Engineer: The starting design is an antibody Fv against the transcriptional repressor TraM from Aminobacter. How does it sit?

Target: MPDDEKGYVQPEHKLVLRPIVGLTENLPKSDLEQITIQAIKTHRRLRDLAEARQDEWHAIEAGDPSAKAARSAHIVYVTAMIGMHAQQTVLSTLLDVLGYIPSVPGD

Starting design: VH: EVQLVESGPGLVQPSQSLSITCTVSGFSQIDYDDHWVRQSPGKGLEWLGVIEVRGDTYYNAAFISRLSITKDNSKSQVFFKMNSLQPNDTAVYYCDRESVIQSSDQYWGQGTLVTVSA VL: DVLMTQSPLSLPVSLGDQASISCRSSQTLLNSKGKNLLEWYLQKPGQSPKLLIYKASYRLYGVPDRFSGSGSGTDFTLKISRVEAEDLGVYYCFQTLTYVHTFGGGTKLEIK

Predicted starting complex, target first:
Amino acid sequence: MPDDEKGYVQPEHKLVLRPIVGLTENLPKSDLEQITIQAIKTHRRLRDLAEARQDEWHAIEAGDPSAKAARSAHIVYVTAMIGMHAQQTVLSTLLDVLGYIPSVPGD
Amino acid sequence: EVQLVESGPGLVQPSQSLSITCTVSGFSQIDYDDHWVRQSPGKGLEWLGVIEVRGDTYYNAAFISRLSITKDNSKSQVFFKMNSLQPNDTAVYYCDRESVIQSSDQYWGQGTLVTVSA
Amino acid sequence: DVLMTQSPLSLPVSLGDQASISCRSSQTLLNSKGKNLLEWYLQKPGQSPKLLIYKASYRLYGVPDRFSGSGSGTDFTLKISRVEAEDLGVYYCFQTLTYVHTFGGGTKLEIK
Repeated sequence: MPDDEKGYVQPEHKLVLRPIVGLTENLPKSDLEQITIQAIKTHRRLRDLAEARQDEWHAIEAGDPSAKAARSAHIVYVTAMIGMHAQQTVLSTLLDVLGYIPSVPGD
Repeated sequence: EVQLVESGPGLVQPSQSLSITCTVSGFSQIDYDDHWVRQSPGKGLEWLGVIEVRGDTYYNAAFISRLSITKDNSKSQVFFKMNSLQPNDTAVYYCDRESVIQSSDQYWGQGTLVTVSA
Repeated sequence: DVLMTQSPLSLPVSLGDQASISCRSSQTLLNSKGKNLLEWYLQKPGQSPKLLIYKASYRLYGVPDRFSGSGSGTDFTLKISRVEAEDLGVYYCFQTLTYVHTFGGGTKLEIK
């Protein structure tokens, strides 16, 4: 057990998505590369979406919105951020299984 | 737990070399770049250099002649070496690990104070 | 290297004031996708720097909405709509467009 003067705080562990490991660990590297490249592209799309939703939320906030409009824009932004971060975790797991970052066509 | 810890010598004599080790834990080994930054009383934050996931390095031009960044992925360690220290190199030195997937996803060590005696 | 110039160097405020910090780069920070590769950091005394804003205007999750970044190309501004005690410290802009990254000189936000 860690001995922490501010109380007993357990170390956080790296998140590993066990079902994704199970599906992918025995794939040929070329197949896993294809899956991983698509996951990279998906993450880029979700990142771009989250940024667009933040731009929209800020534009609404700058217009002095009603409380309902402000809440709605914020929820849309939070939803997009959740999607992006979930995909980041998936991609990190795939990269760990693959063991390297593949070249993405068109980069 | 995601953590970065810098380990360095504290006190260095002029003209000697500085070596700092950044020990990283709780990370994927293959999707991060590792940066080094220092903070001195006279200059604030200075970016010193980076070792990328594939091993390529880039250095601030003011330091390139005396700076070397290397790493050992099997030990989860990043190494910073700077030669020919002078008193104006006195600073807190940080390692900073950044995701190549999402650069806003970054982690900083606590920093280590290096004092170069006058 | 890209030169980053911040102003002011020191910004004394009262709690609840609006604060505005300027950062100017020696070359455009726009990338090919139209995003400005400009970040804002806060360093509180005794702490490591913390990212607040990336790509000039996107707040990192958990950063209060009283922080806003704006600007494009070579001129950027960080605003704090109502300064709180926890906002005090030194603010840095930082460009990541080029392989060699550069910080601005810093702006110390402090109580009058």

Analyst: Heavy I30 and I101 pack around target L95, while heavy S28 and D105 hydrogen-bond to target D96 and Q88. Light K35 and K55 form salt bridges with target E51, beside light Y58. Numbering is sequential along each chain. All structures and outcomes come from comparing computed predictions, not from measurement.

Engineer: What do light Y58F and R59S do?

Analyst: The candidate scores below the start. In CDR-L2, serine keeps the backbone hydrogen bond to target Q54. Phenylalanine still rests on target E51, Q54 and D55 but lacks the hydroxyl that bonds to D55, the likelier cost.

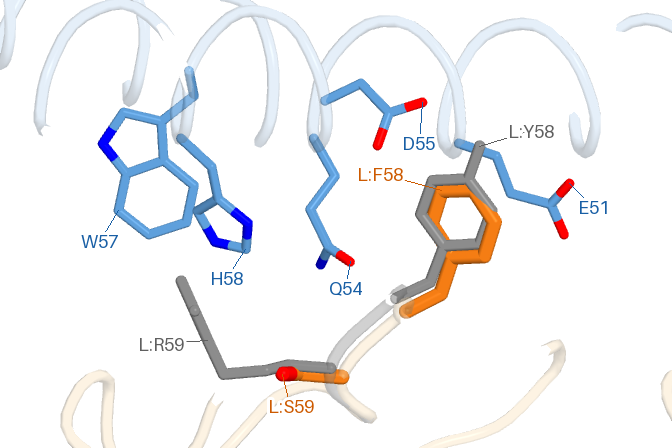
Light Y58F and R59S near target E51, Q54 and D55, with old side chains gray, new ones orange and target residues blue. Only one of the repeated predictions is pictured each time, with dashes for its possible hydrogen bonds; a bond that most other predictions lack is treated as absent in the text.

Engineer: And heavy I30V with V53K?

Analyst: It is a far poorer predicted binder, with no reliable placement. Heavy I30 in CDR-H1 covers target L95, G99 and Y100, and heavy V53 in CDR-H2 meets target I101. Shrinking one or charging the other could spoil that nonpolar packing.

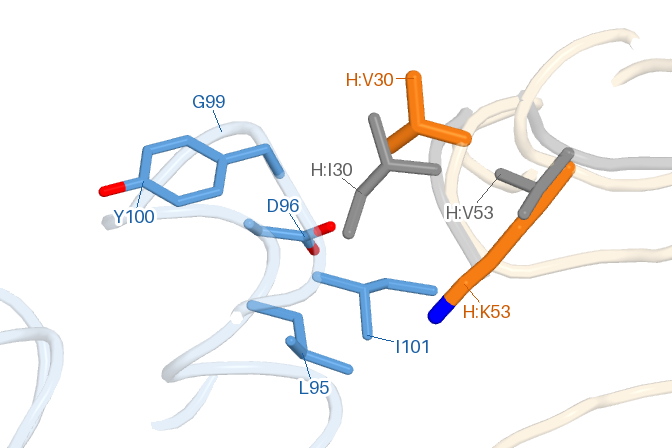
Heavy I30V and V53K overlaid on the earlier pose, near target L95, Y100 and I101.

Engineer: What about heavy D31Q and I101Y?

Analyst: This pair is computed to be favorable and becomes the working design. Glutamine keeps aspartate's contact with target L95 and adds hydrogen bonds to target Q88 and S92. In CDR-H3, tyrosine retains target L91 and L95, trades H43 for I40 and I101, and gains a backbone hydrogen bond with R47. Longer polar reach and broader packing may both help.

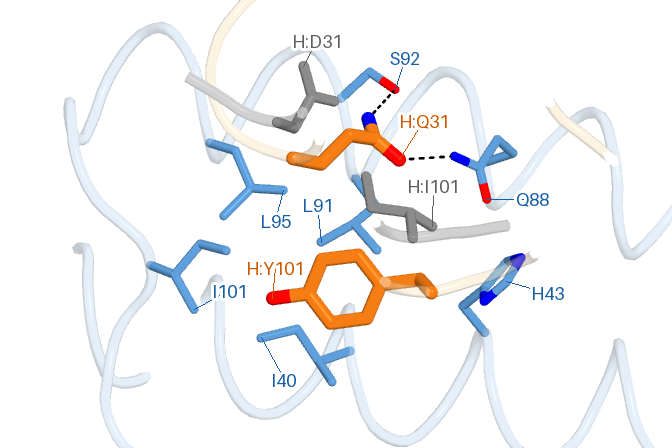
Heavy D31Q and I101Y among target I40, Q88, L91, S92 and L95.

Engineer: Heavy Q29P with light R59S?

Analyst: It scores level with the working design, which stays. Proline gives up a backbone hydrogen bond to target D96, while serine keeps the one to target Q54. The pose shifts, and new packing, including heavy V2 on target H13, may offset the losses.

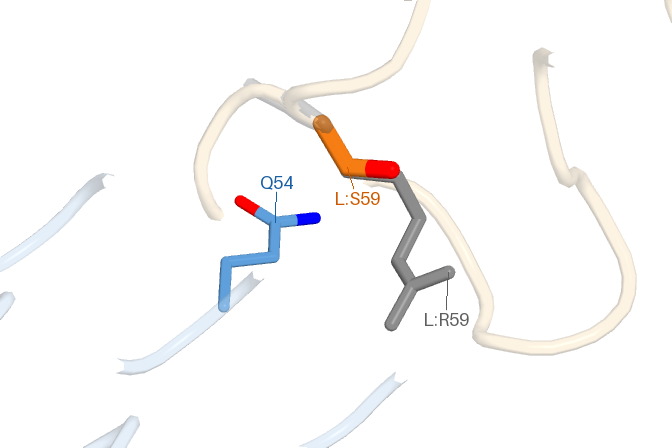
Light R59S near target Q54, with the old binder overlaid on the new pose.

Engineer: Heavy R54D and Y101H, plus light Y61W?

Analyst: Binding is predicted to be much weaker, and the pose is uncertain. In the working design, heavy R54 hydrogen-bonds to the backbone of target I101, heavy Y101 fills a nonpolar patch, and light Y61 lies against target H85. Aspartate cannot donate that bond, though any of the three could be responsible.

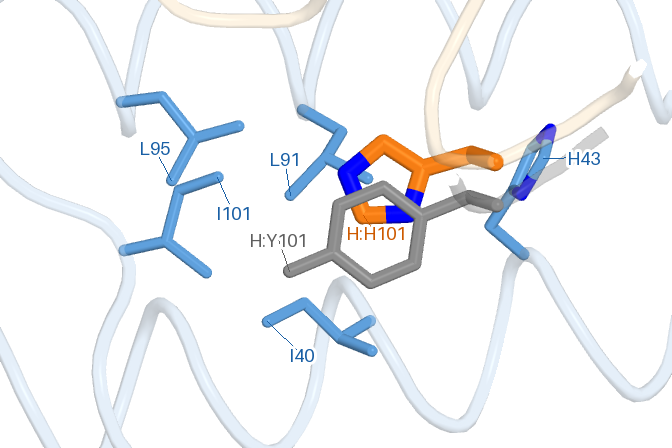
Heavy Y101H near target I40, L91 and L95.

Engineer: How do light Y54K and R59L fare?

Analyst: They score far below the working design, with no dependable pose. Light Y54, a framework residue, only grazes target E51, and light R59 bonds to target Q54 through backbone. These modest contacts don't explain so large a drop.

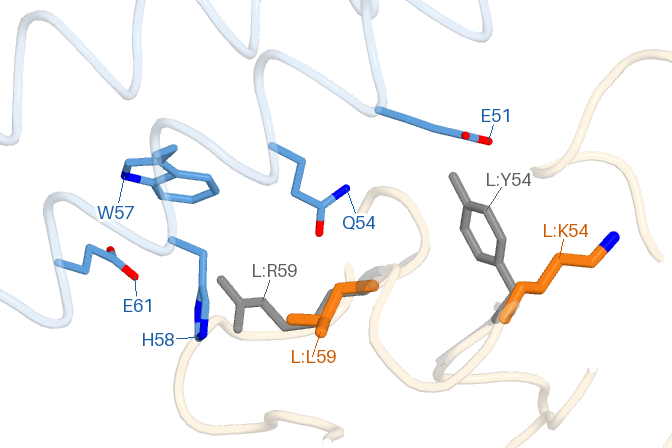
Light Y54K and R59L overlaid on the earlier pose, near target E51 and Q54.

Engineer: Heavy F27M with light T98N?

Analyst: That is a better predicted binder, and both substitutions carry forward. The contacts don't show why. Methionine loses phenylalanine's packing on target D96, heavy S28 loses its backbone bond there, and light position 98 in CDR-L3 makes no lasting target contact either way.

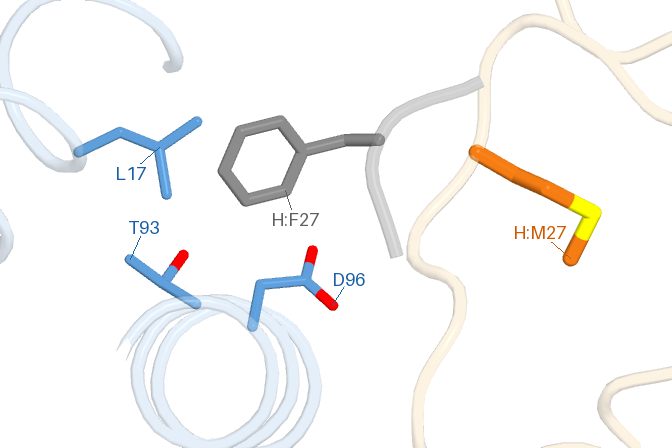
Heavy F27M near target L17, T93 and D96.

Engineer: What happens with heavy Y101R and light Y54R?

Analyst: The pair is computed to be strongly unfavorable, leaving no trustworthy pose. Arginine would bring charge to where heavy Y101 meets target I40, L91 and L95. That seems a poor match, but light Y54 is also replaced, so the cause isn't isolated.

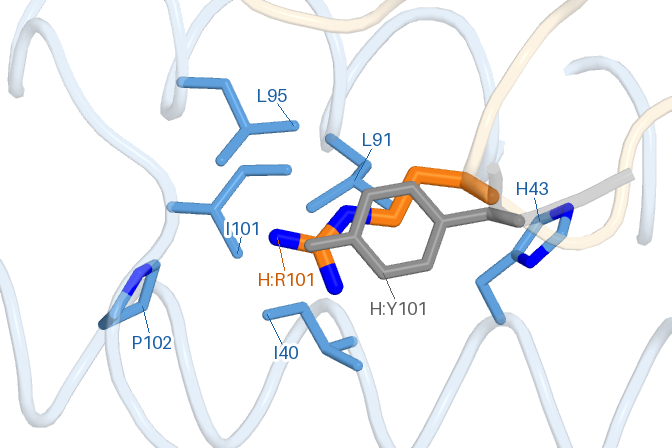
Heavy Y101R overlaid on the earlier pose, near target I40, L91 and L95.

Engineer: Heavy E98W, with light R59S and L60N?

Analyst: Predicted binding is essentially unchanged, so none is kept. Heavy 98 and light 60 have no stable target contact before or after. Serine drops the backbone bond to target Q54 and just brushes Q54 and Y77, suggesting that bond is dispensable.

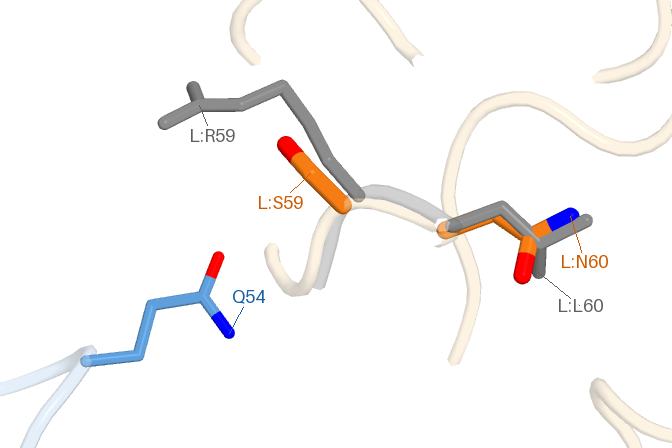
Light R59S and L60N near target Q54, with the old binder overlaid on the new pose.

Engineer: And heavy V53F with light K55R?

Analyst: This candidate is predicted to bind more weakly. Phenylalanine touches target I101 as valine does. Arginine keeps the salt bridge to target E51 and stays near the like-charged R47, but loses lysine's packing on E51. Heavy Q29 also loses its backbone bond to target D96. Either loss might matter.

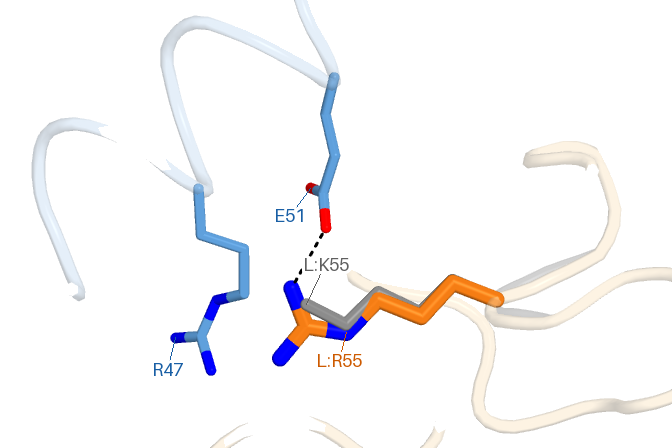
Light K55R near target R47 and E51.

Engineer: Heavy I30F and R54Q?

Analyst: The score falls far below the working design's, and no clear pose emerges. Both positions face the target's G99 to I101 loop. A rigid ring may not fit where isoleucine does, and glutamine may not reach the backbone that arginine bonds to.

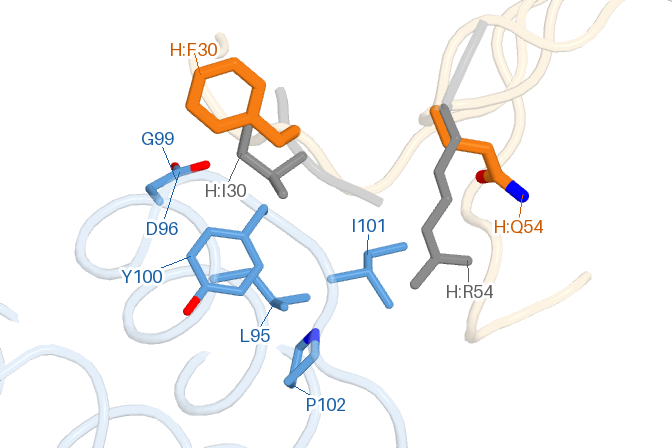
Heavy I30F and R54Q overlaid on the earlier pose, near target L95, Y100 and I101.

Engineer: What about heavy R54F with Q102V?

Analyst: It is a much poorer predicted binder, without a settled placement. Heavy R54 bonds to the target I101 backbone, while heavy Q102 bonds to target H43 and packs against M84. Neither replacement side chain can make those hydrogen bonds, a plausible cause.

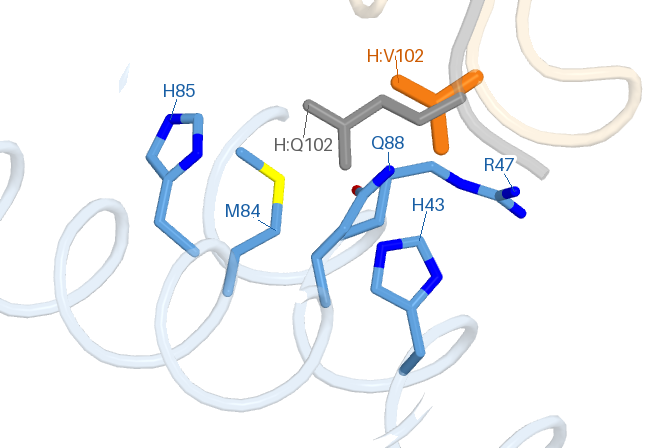
Heavy Q102V overlaid on the earlier pose, near target H43, M84 and Q88.

Engineer: Heavy Q29D and Y101F?

Analyst: The two designs score about the same, and the working design stays. Aspartate loses the backbone bond to target D96. Phenylalanine reproduces tyrosine's packing and its backbone bond with target R47, so the ring appears to matter more than the hydroxyl.

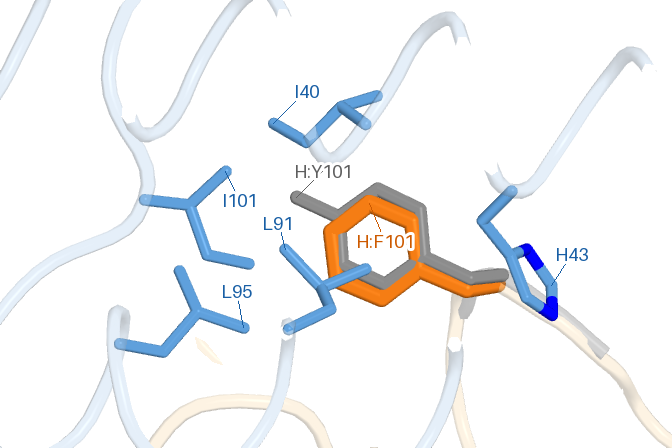
Heavy Y101F among target I40, L91, L95 and I101.

Engineer: Heavy I30Y with D105T?

Analyst: Together they are computed to be very unfavorable. Tyrosine gains a hydrogen bond to the target G99 backbone but loses target Y100, and threonine gives up aspartate's bond to target Q88. The pose shifts, with heavy Q31 also releasing Q88 and heavy Y101 leaving target I40. The new contacts apparently cannot compensate.

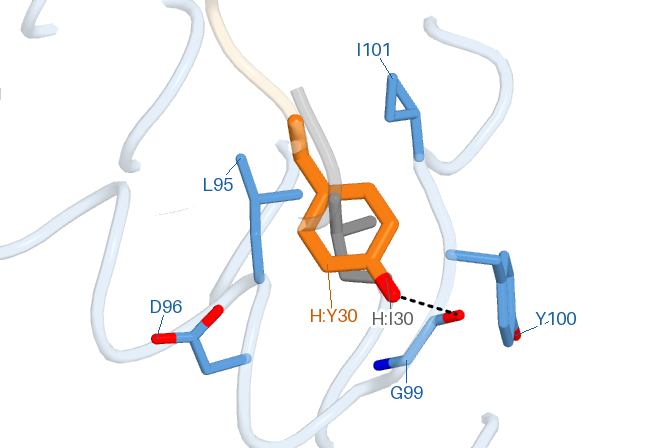
Heavy I30Y near target L95, G99 and Y100.

Engineer: Heavy E52Q, with light R59S and Y99N?

Analyst: This candidate is predicted to bind more tightly and becomes the working design. Heavy 52 and light 99 make no persistent target contact in either form. Serine exchanges the backbone bond to target Q54 for glancing contact with Q54, Y77 and M81. The contacts leave the gain unexplained.

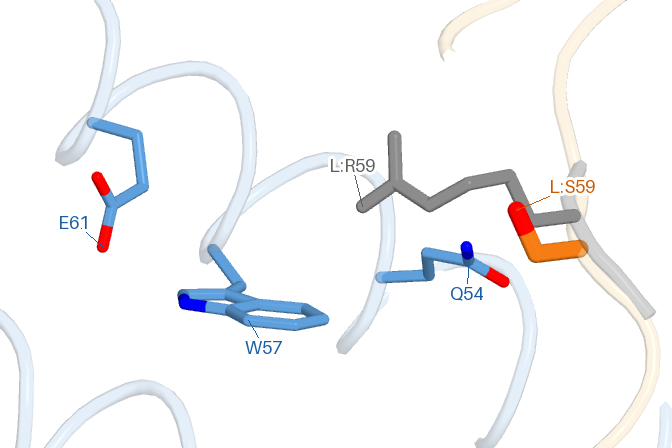
Light R59S near target Q54, W57 and E61.

Engineer: Heavy S28D and Y101N, plus light Y58F?

Analyst: It scores far below the working design and has no convincing pose. Aspartate would put a negative charge beside target D96, where serine hydrogen-bonds. Asparagine removes the ring from target I40, L91 and L95, and phenylalanine cannot bond to target D55. All three could contribute.

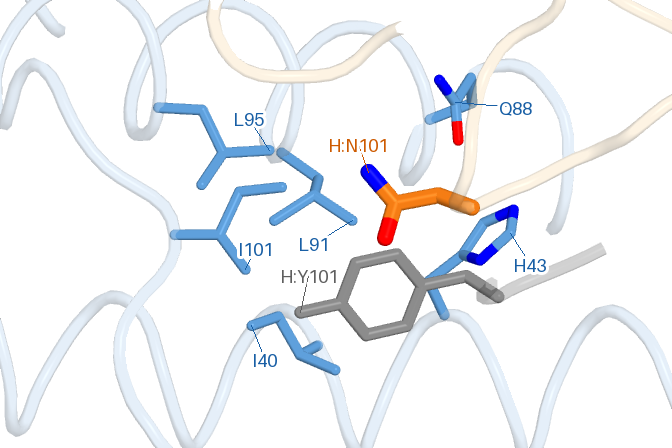
Heavy Y101N near target I40, L91 and L95.

Engineer: Where does that leave the design?

Analyst: The best candidate carries heavy F27M, D31Q, E52Q and I101Y with light R59S, T98N and Y99N. It is a far better predicted binder than the start, with a confidently modelled interface.

Final design: VH: EVQLVESGPGLVQPSQSLSITCTVSGMSQIQYDDHWVRQSPGKGLEWLGVIQVRGDTYYNAAFISRLSITKDNSKSQVFFKMNSLQPNDTAVYYCDRESVYQSSDQYWGQGTLVTVSA VL: DVLMTQSPLSLPVSLGDQASISCRSSQTLLNSKGKNLLEWYLQKPGQSPKLLIYKASYSLYGVPDRFSGSGSGTDFTLKISRVEAEDLGVYYCFQTLNNVHTFGGGTKLEIK

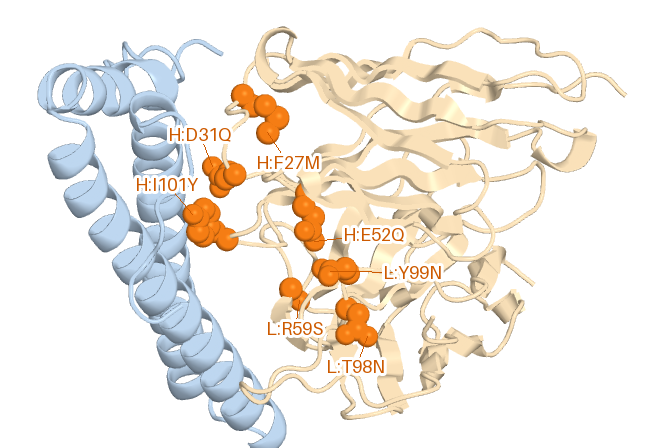
The final complex, with the target pale blue, the binder pale orange and substituted side chains as orange spheres.

Engineer: What does this target want from a binder?

Analyst: The predictions favor nonpolar packing around target L95, bordered by hydrogen bonds. That means tyrosine or phenylalanine at heavy 101, isoleucine at heavy 30 and valine at heavy 53. Heavy S28 bonds to target D96, heavy Q31 to Q88 and S92, heavy R54 to the I101 backbone, heavy Q102 to H43, and heavy D105 to Q88. On the light chain, the favored residues are lysines at 35 and 55 for target E51 and tyrosine at 58 for target D55. Light 59 accepts serine.

The predictions argue against charged or smaller polar residues at heavy 101, resizing heavy I30, and replacing heavy R54 or light Y54. Every candidate changes several residues at once, so these preferences remain inferences.